# Mutations in a minibinder against an alphaproteobacterial metal-binding protein

The target is a metal-binding protein from Alphaproteobacteria.

Target sequence: MTYFKIFSLLALLLFSAPSHAGQGAEIKVFKSPYCSCCTAWSEHLRENGFDVSEIKRDDMEAVKRQLGVPQQLESCHTALIDGYVIEGHVPADDIKRLIKERPKGAKGLSVPGMPIGSPGMEQGNHKDKYTTIIFGPEGMGAFARH

Starting 80-residue minibinder: GMRDLPLPYFEFYLSKIPSAVKENPDDRELRRAFKKLDKIYRKMKRRGLKSLRDLSEEDQEAAERNLRIALRRGGIKYNQ

Predicted starting complex, target first:
């Protein structure tokens, strides 16, 4: 009975997954030099454990075409994380759920436009309702409602 | 109206104009409108203004006029 307890305690320690101390998931954010709300969104991501690199571009429309953002889903900035395209002010929790679930056929997420009250778009107490859209080669659909 | 644009929405439209200028190199009116908008934008950033409405009346008029010119001549849709 004594050796059984010691062995069980050691097995529990071996199953403790090491966390990546000091390193969050990397995300590249392509943005216009004019976009201050994009910087606020990047800060929201950093507060939620992402390692954010901002890349200034004057040709954001070309970036969106190259990365396959549907025109109807466009926002002010476009990001890349773990092979996914993130368009606009997508909440960090939606990005985390996307990466965890890896839905088949998903290319990315979009919050189209710049809804007031989305992360980085806080304007007093007013909040728009908005939906995070999942998109891919076969279409688009609701991913999360806010 | 256009003078009520929050700063992020003004920035969104500004971000599309450089490419439009590059695609229309002979359009002097487009370039002039962009130059005036950039000057107004830099003033907004220096003063921490959050909307076109926060500008002086003169600058609100200039921003609206030049934004309308740049969007039309640049083929940029204004989404109200």
């Amino acid at each position: 009975m004594t050796y059984f307890k010691i062995f069980s305690l050691l097995a529990l320690l071996l199953f403790s997954a090491p966390s990546h101390a000091g390193q969050g998931a990397e995300i590249k954010v392509f943005k216009s030099p004019y976009c201050s709300c994009c910087t606020a969104w990047s800060e929201h991501l950093r507060e939620n454990g992402f390692d954010v690199s901002e890349i200034k571009r004057d040709d954001m429309e070309a970036v969106k075409r190259q990365l396959g953002v549907p025109q109807q889903l466009e926002s002010c900035h476009t990001a890349l994380i773990d092979g996914y395209v993130i368009e606009g002010h997508v909440p960090a929790d939606d990005i985390k759920r996307l990466i965890k679930e890896r839905p088949k056929g998903a290319k990315g997420l979009s919050v189209p436009g710049m809804p007031i009250g989305s992360p980085g778009m806080e304007q007093g107490n007013h909040k728009d309702k908005y939906t995070t859209i999942i998109f891919g080669p076969e279409g688009m659909g609701a991913f999360a409602r806010h | 109206g256009m003078r009520d644009l929050p700063l992020p929405y003004f920035e969104f439209y500004l971000s599309k104009i450089p490419s439009a200028v590059k695609e229309n190199p002979d359009d002097r009116e487009l370039r002039r409108a962009f130059k005036k908008l950039d000057k107004i934008y830099r003033k907004m950033k220096r003063r921490g203004l959050k909307s076109l409405r926060d500008l002086s009346e003169e600058d609100q008029e200039a921003a609206e006029r030049n934004l309308r010119i740049a969007l039309r001549r640049g083929g940029i849709k204004y989404n109200q």

All structures and effects on binding are computed estimates, presumably reasonable but not measured.

1. The binder mutation F34→V is disfavored by the calculation relative to the starting sequence, which remains the working design. F34, on the binder's second helix, rests against target Y34, whereas valine makes no lasting contact. The smaller side chain probably leaves the tyrosine ring less well covered.

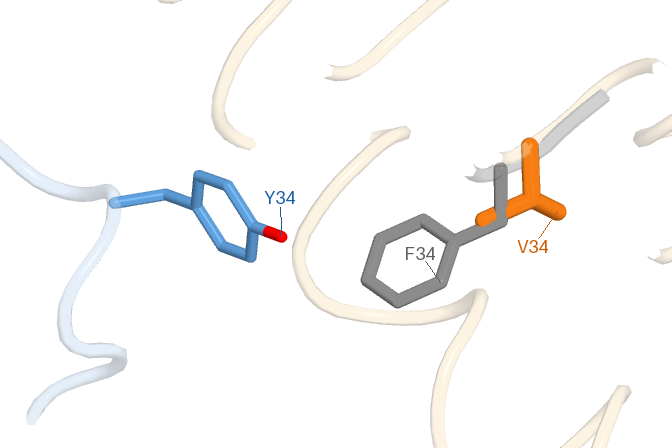
Binder F34→V beside target Y34, with the old side chain in gray, the new one in orange and the target residue in blue. Only one of the repeated predictions is pictured each time, with dashes for its possible hydrogen bonds; the description keeps to bonds found in a majority of the models.

2. L14→T is predicted to be deleterious and is dropped. Both leucine and threonine at this first-helix position touch target Y34, but binder Y9 loses its contact with target M121. A short, polar side chain may be a poorer partner than leucine for the aromatic ring.

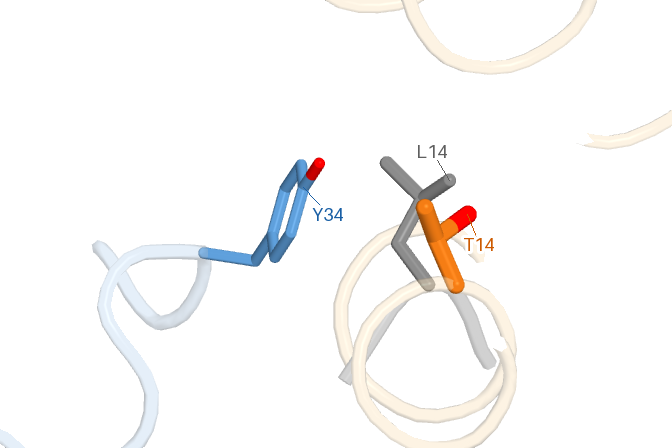
Binder L14→T beside target Y34.

3. F12→N/K45→M outperforms the working design in silico and replaces it. On the first helix, F12 lies against target S75, C76 and M114, while asparagine keeps only M114. On the second, K45 grazes target S36 and methionine has no stable contact. The salt bridge from binder K16 to target E61 also disappears. These losses do not explain the gain, and neither mutation can be credited alone.

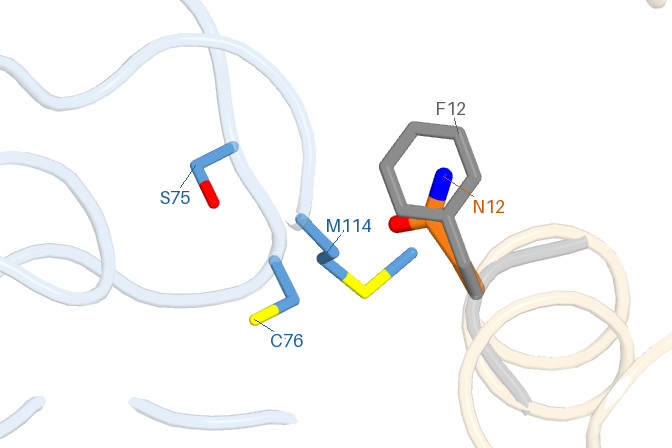
Binder F12→N with target S75, C76 and M114.

4. P6→A/P18→H/F34→L is strongly disfavored by the calculation and is discarded. Loop residue 6 gives up a marginal contact with target Q123. On the first helix, H18 retains proline's contact with target D58 and adds target Y34, which binder L34 now only brushes. Binder K16 gains salt bridges to target E61 and E74, and binder S19 a hydrogen bond to the E61 backbone, so the contacts do not readily account for so large a decline.

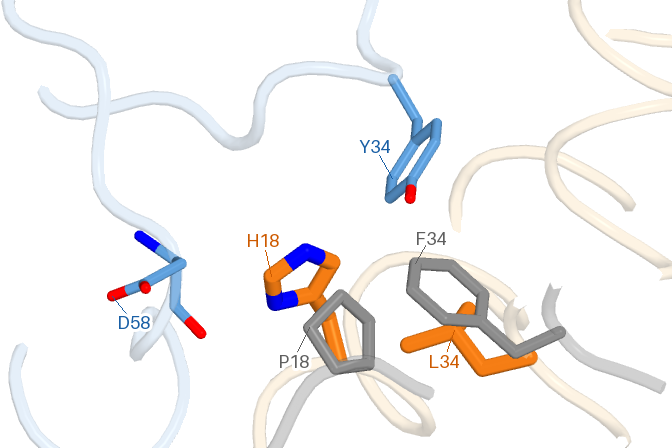
Binder P18→H/F34→L with target Y34 and D58.

5. P8→D/F34→R/D38→T underperforms by a wide margin in silico, and the mutant cannot be placed reliably on the target. In the working design, which is retained, P8 on the first helix sits against target C37 and M121, F34 covers target Y34, and D38 on the second helix hydrogen-bonds to that tyrosine. Putting charges into two nonpolar contacts while replacing a hydrogen-bond partner could be costly at any of the three sites.

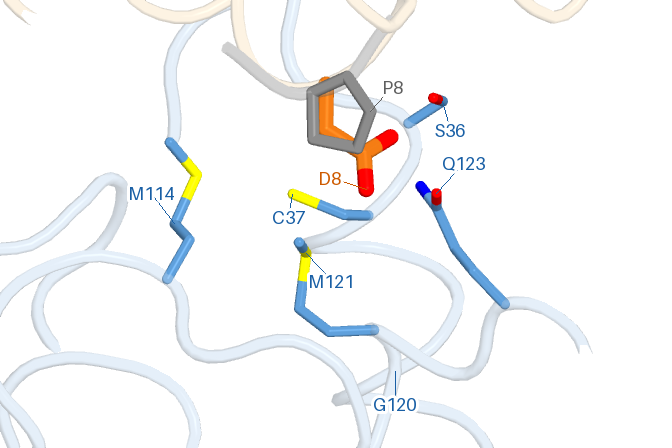
Binder P8→D, laid onto the working design's pose, near target C37, M114 and M121.

6. F34→L/D38→F is predicted to be highly deleterious and is rejected. The mutations replace two partners of target Y34, the aromatic ring of F34 and the hydrogen-bonding carboxylate of D38. Disruption around the tyrosine is a plausible cause, but the modelled complex is too uncertain to assign new contacts.

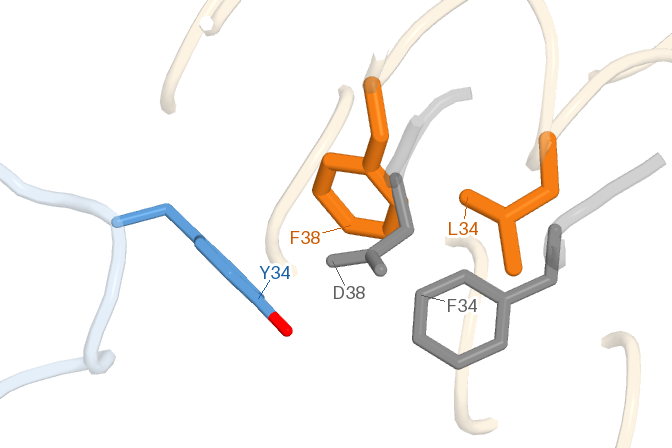
Binder F34→L/D38→F beside target Y34.

7. N12→F/F34→L/M45→K is heavily disfavored by the calculation, so N12 and M45 stay. The two reversions bring back the contacts of F12 with target S75 and C76, the light touch of K45 on target S36, and the bridge from binder K16 to target E61. L34 scarcely reaches target Y34. As in mutant 3, the more extensive contacts of F12 accompany the poorer prediction, although its effect is not isolated.

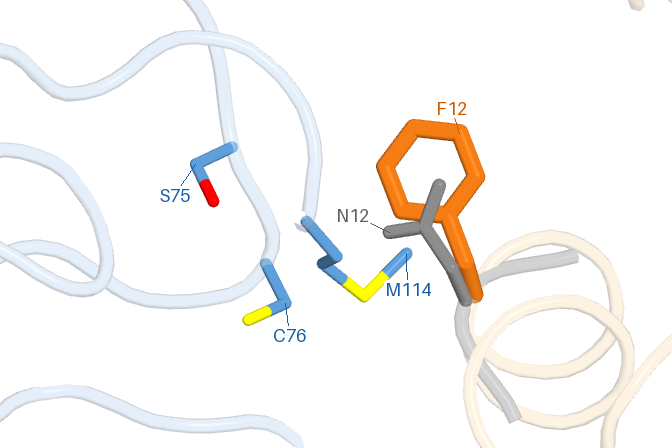
Binder N12→F with target S75, C76 and M114.

8. N12→V/L14→M/Y41→W is predicted to be neutral and is not adopted. V12 still meets target M114, and M14 still meets target Y34. On the second helix, W41 preserves both the packing against target Y34 and the hydrogen bond to its backbone, presumably using the indole NH in place of the hydroxyl. Binder P8 adds a contact with target M114. Each replacement appears to do its predecessor's job, though opposing effects could cancel.

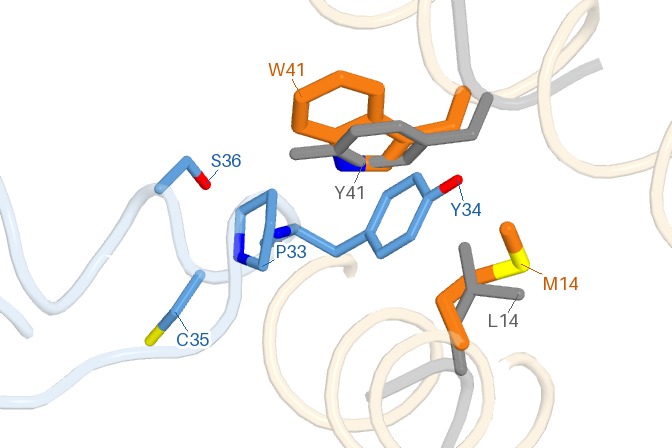
Binder L14→M/Y41→W with target P33, Y34, C35 and S36.

9. E11→D/F34→G greatly underperforms in silico and is set aside, with no dependable binding geometry. E11, on the first helix, lies along target Y34, C35 and S36 and hydrogen-bonds to both the backbone and side chain of S36. Aspartate keeps the charge but may be too short for these bonds. Glycine also removes a ring from beside target Y34 and may destabilize the second helix.

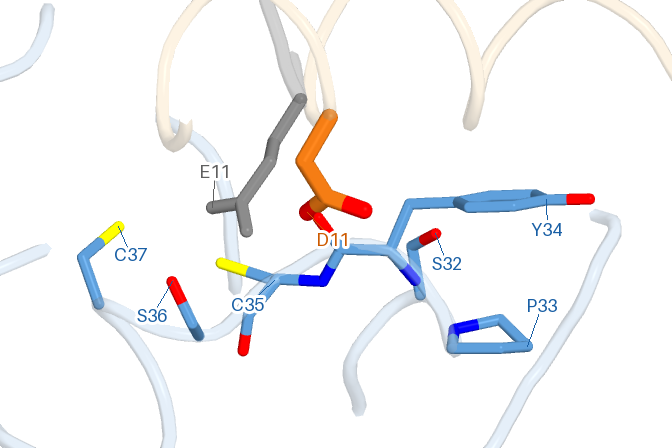
Binder E11→D, laid onto the working design's pose, near target Y34, C35 and S36.

10. For L14→F/S15→Q, the prediction is strongly deleterious, and the working design stands. F14 maintains contact with target Y34, and Q15 presses against target S32 and Y34, which serine only skims. Meanwhile, binder F34 loses its packing and binder D38 its hydrogen bond with that tyrosine. The bulkier pair on the first helix may crowd it away from its second-helix partners.

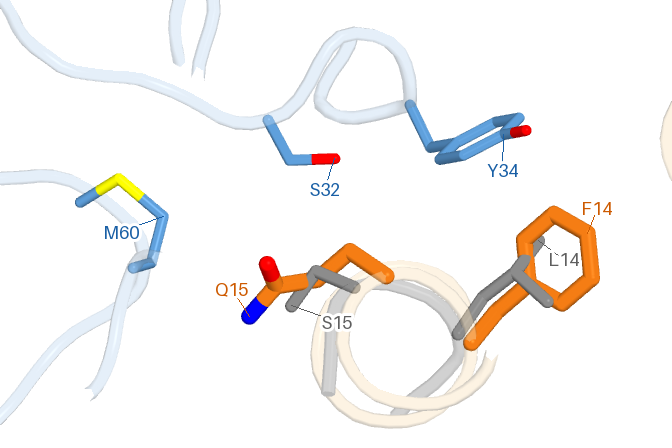
Binder L14→F/S15→Q with target S32, Y34 and M60.

11. E11→R/P18→E/D38→A is sharply disfavored by the calculation and is not kept. No trustworthy complex emerges, so only the old contacts offer clues. Arginine reverses the charge of the group bonded to target S36, glutamate puts an acid where proline meets target D58, and alanine cannot reproduce the hydrogen bond to target Y34. Any of these could contribute.

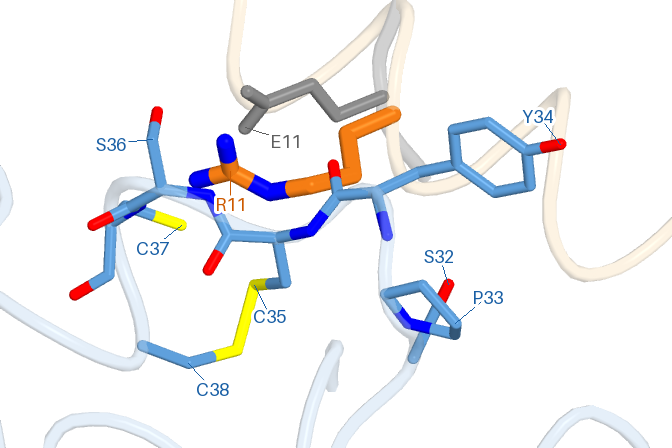
Binder E11→R, laid onto the working design's pose, with target residues S32 through C38.

12. E23→R/D26→N/F34→L is favored by the calculation and becomes the working design. Position 23 on the first helix and position 26 in a loop make no persistent target contact before or after, and L34 touches target Y34 more lightly than F34. The contacts do not explain the improvement. F34→L also occurs in three disfavored mutants, so removing two acidic residues may matter, but no mutant separates these effects.

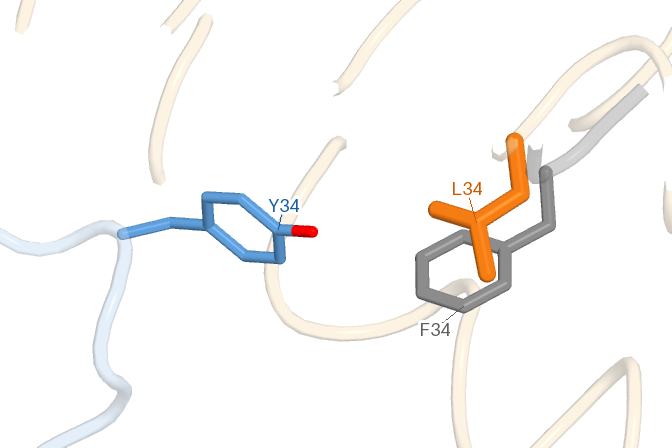
Binder F34→L beside target Y34.

13. L14→A/Y41→F underperforms the new working design in silico and is dropped. Alanine hardly reaches target Y34. F41 still lies against that residue but, lacking a hydroxyl, loses the hydrogen bond to its backbone. The neutral mutant 8 preserves both interactions, suggesting that bulk at 14, a donor at 41, or both are useful.

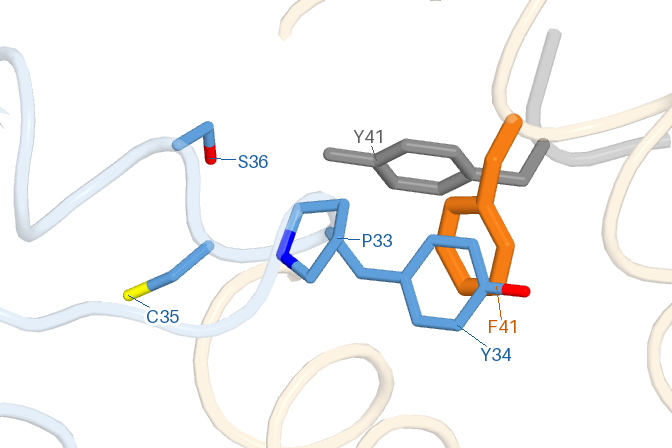
Binder Y41→F with target P33, Y34, C35 and S36.

14. L7→F is predicted to be neutral, and leucine is retained. Either side chain at this first-helix position makes only glancing contact with target S36, so the larger ring seems to have little to engage. A new contact between binder P18 and target Y34 brings no evident advantage.

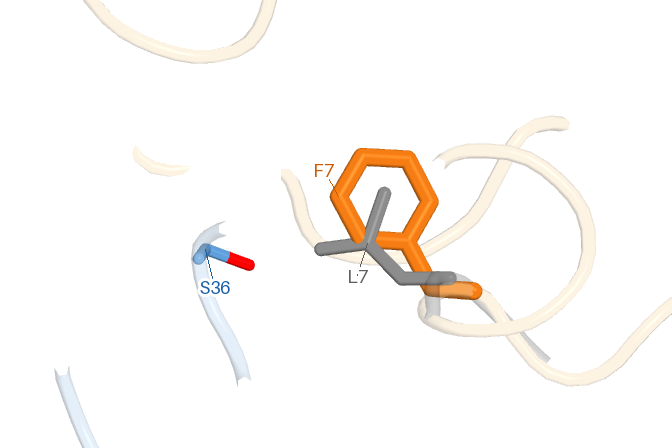
Binder L7→F beside target S36.

15. D38→A is strongly disfavored by the calculation and is rejected. Alanine loses the hydrogen bond to target Y34 and keeps only a faint contact. This single mutation isolates D38, whose carboxylate probably secures the tyrosine by accepting a hydrogen bond from its hydroxyl.

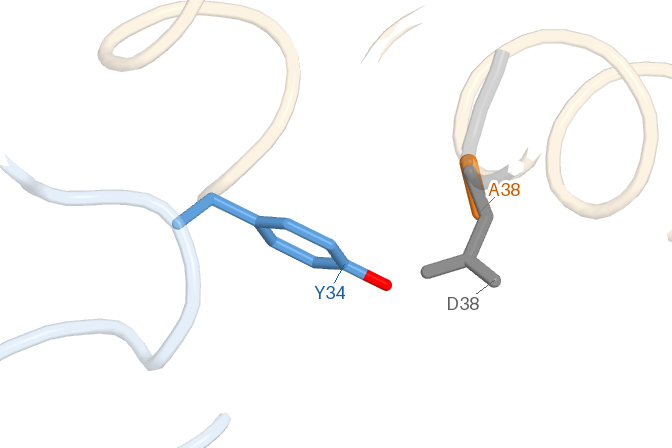
Binder D38→A beside target Y34.

16. P8→V/L34→F underperforms severely in silico and is discarded. Valine keeps proline's contacts with target C37 and M121 and adds target M114, while F34 restores fuller packing against target Y34. However, binder Y9 loses its hydrogen bond to the target M114 backbone. Proline may set the start of the first helix in a shape that supports this bond, though the reversion at 34 could also contribute.

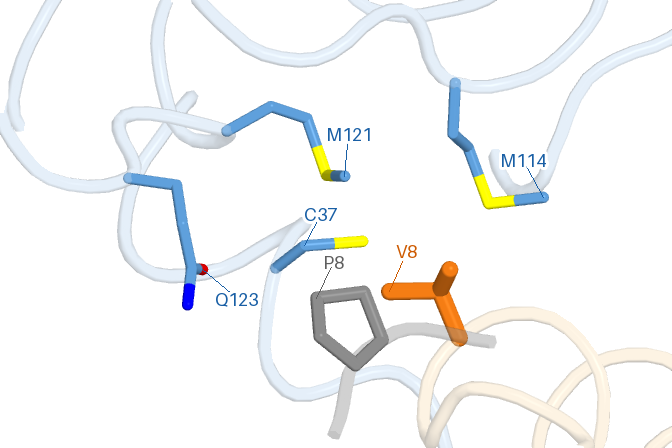
Binder P8→V with target C37, M114, M121 and Q123.

17. D38→G is predicted to be highly deleterious, so aspartate stays. The hydrogen bond to target Y34 disappears and no stable contact replaces it. Glycine may also loosen the helix, but helix-friendly alanine suffers a large penalty too, pointing to the missing carboxylate as the shared cause.

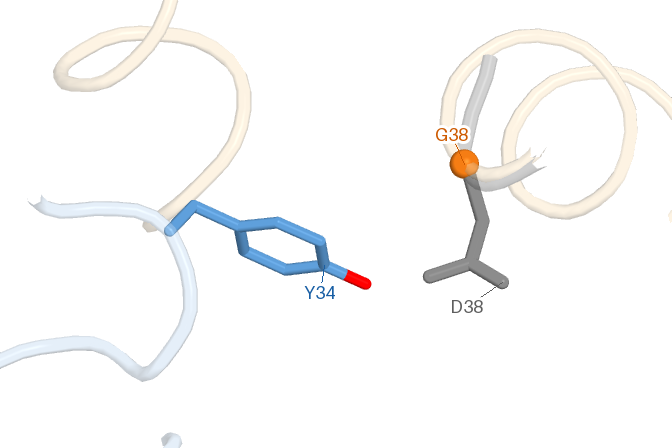
Binder D38→G beside target Y34.

18. P18→L is predicted to be beneficial and is carried into the working design. Where proline only grazes target Y34, leucine lies against target P33, Y34 and D58. Binder N12 gains contact with target C76, and binder S19 trades its hydrogen bond to the target D58 backbone for packing and a hydrogen bond with target D59. Leucine probably fills the space better, and removing a proline may also regularize the helix.

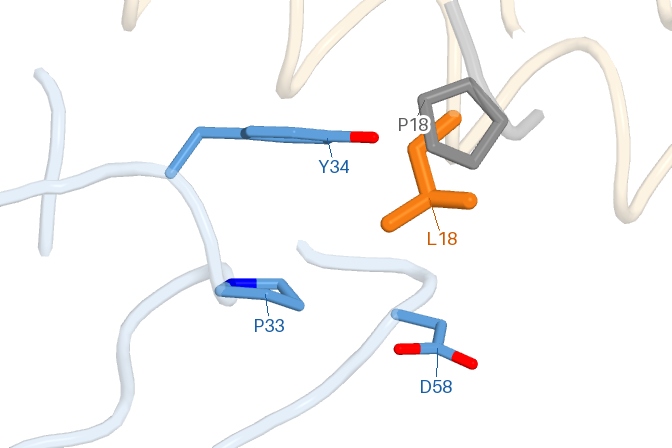
Binder P18→L with target P33, Y34 and D58.

19. N12→F/D38→M is heavily disfavored by the calculation and is not adopted. F12 adds target S75 to the existing C76 and M114 contacts, and binder K16 gains a salt bridge to target E74. M38 touches target Y34 without hydrogen-bonding to it, while binder L18 loses target P33 and Y34, and binder L34 also loses the tyrosine. Given mutants 15 and 17, replacing D38 is a likely cause, although F12 may contribute.

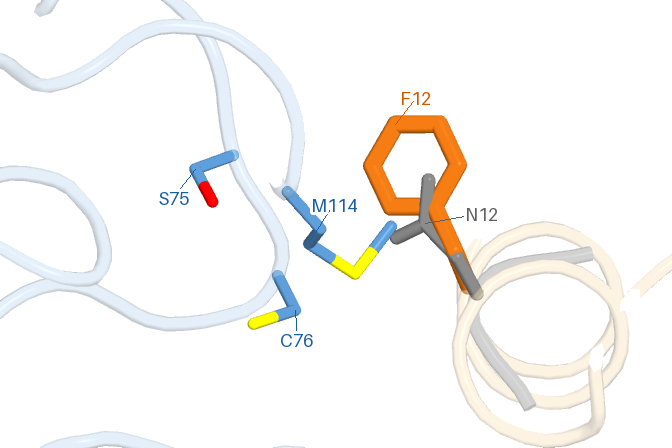
Binder N12→F with target S75, C76 and M114.

The best design overall carries F12→N/P18→L/E23→R/D26→N/F34→L/K45→M, from mutants 3, 12 and 18. It far outperforms the starting design in silico, and its interface is predicted with confidence.

Final sequence: GMRDLPLPYFENYLSKILSAVKRNPNDRELRRALKKLDKIYRKMMRRGLKSLRDLSEEDQEAAERNLRIALRRGGIKYNQ

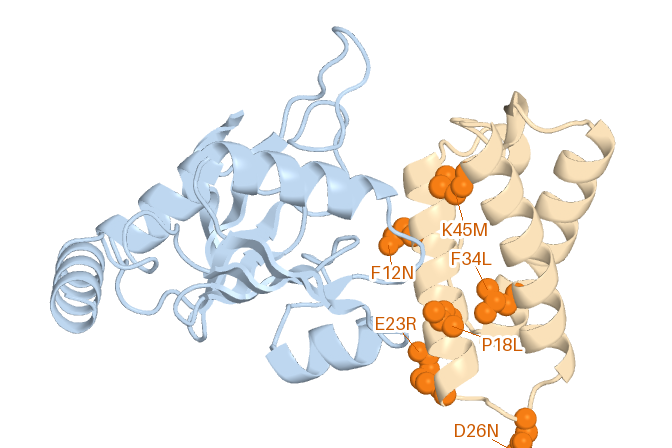
The final complex, with the target in pale blue, the binder in pale orange and side chains that differ from the start as orange spheres.

The predictions favor a binder that surrounds target Y34 with both helices. The clearest preference is for a hydrogen-bonding aspartate at binder position 38. Nonpolar side chains at 14, 18 and 34, all leucine in the final design, flank the tyrosine, and an aromatic hydrogen-bond donor at 41 reaches its backbone. In the favored model, binder E11 bonds to target S36, binder P8 rests on target C37 and M121, and binder Y9 bonds to the target M114 backbone, with a compact residue at 12 beside target C76 and M114. Support for these positions and for 41 comes only from combined mutations. Binder S19 and K22, never mutated, add hydrogen bonds and a salt bridge along target D58 to E61.

The calculation disfavors replacing D38, threonine at 14 and valine at 34. It also disfavors mutants that enlarge 14 and 15 together, replace P8 or E11, or restore F12. Extra packing and salt bridges do not appear to compensate for losing the hydrogen bonds to target Y34 or M114.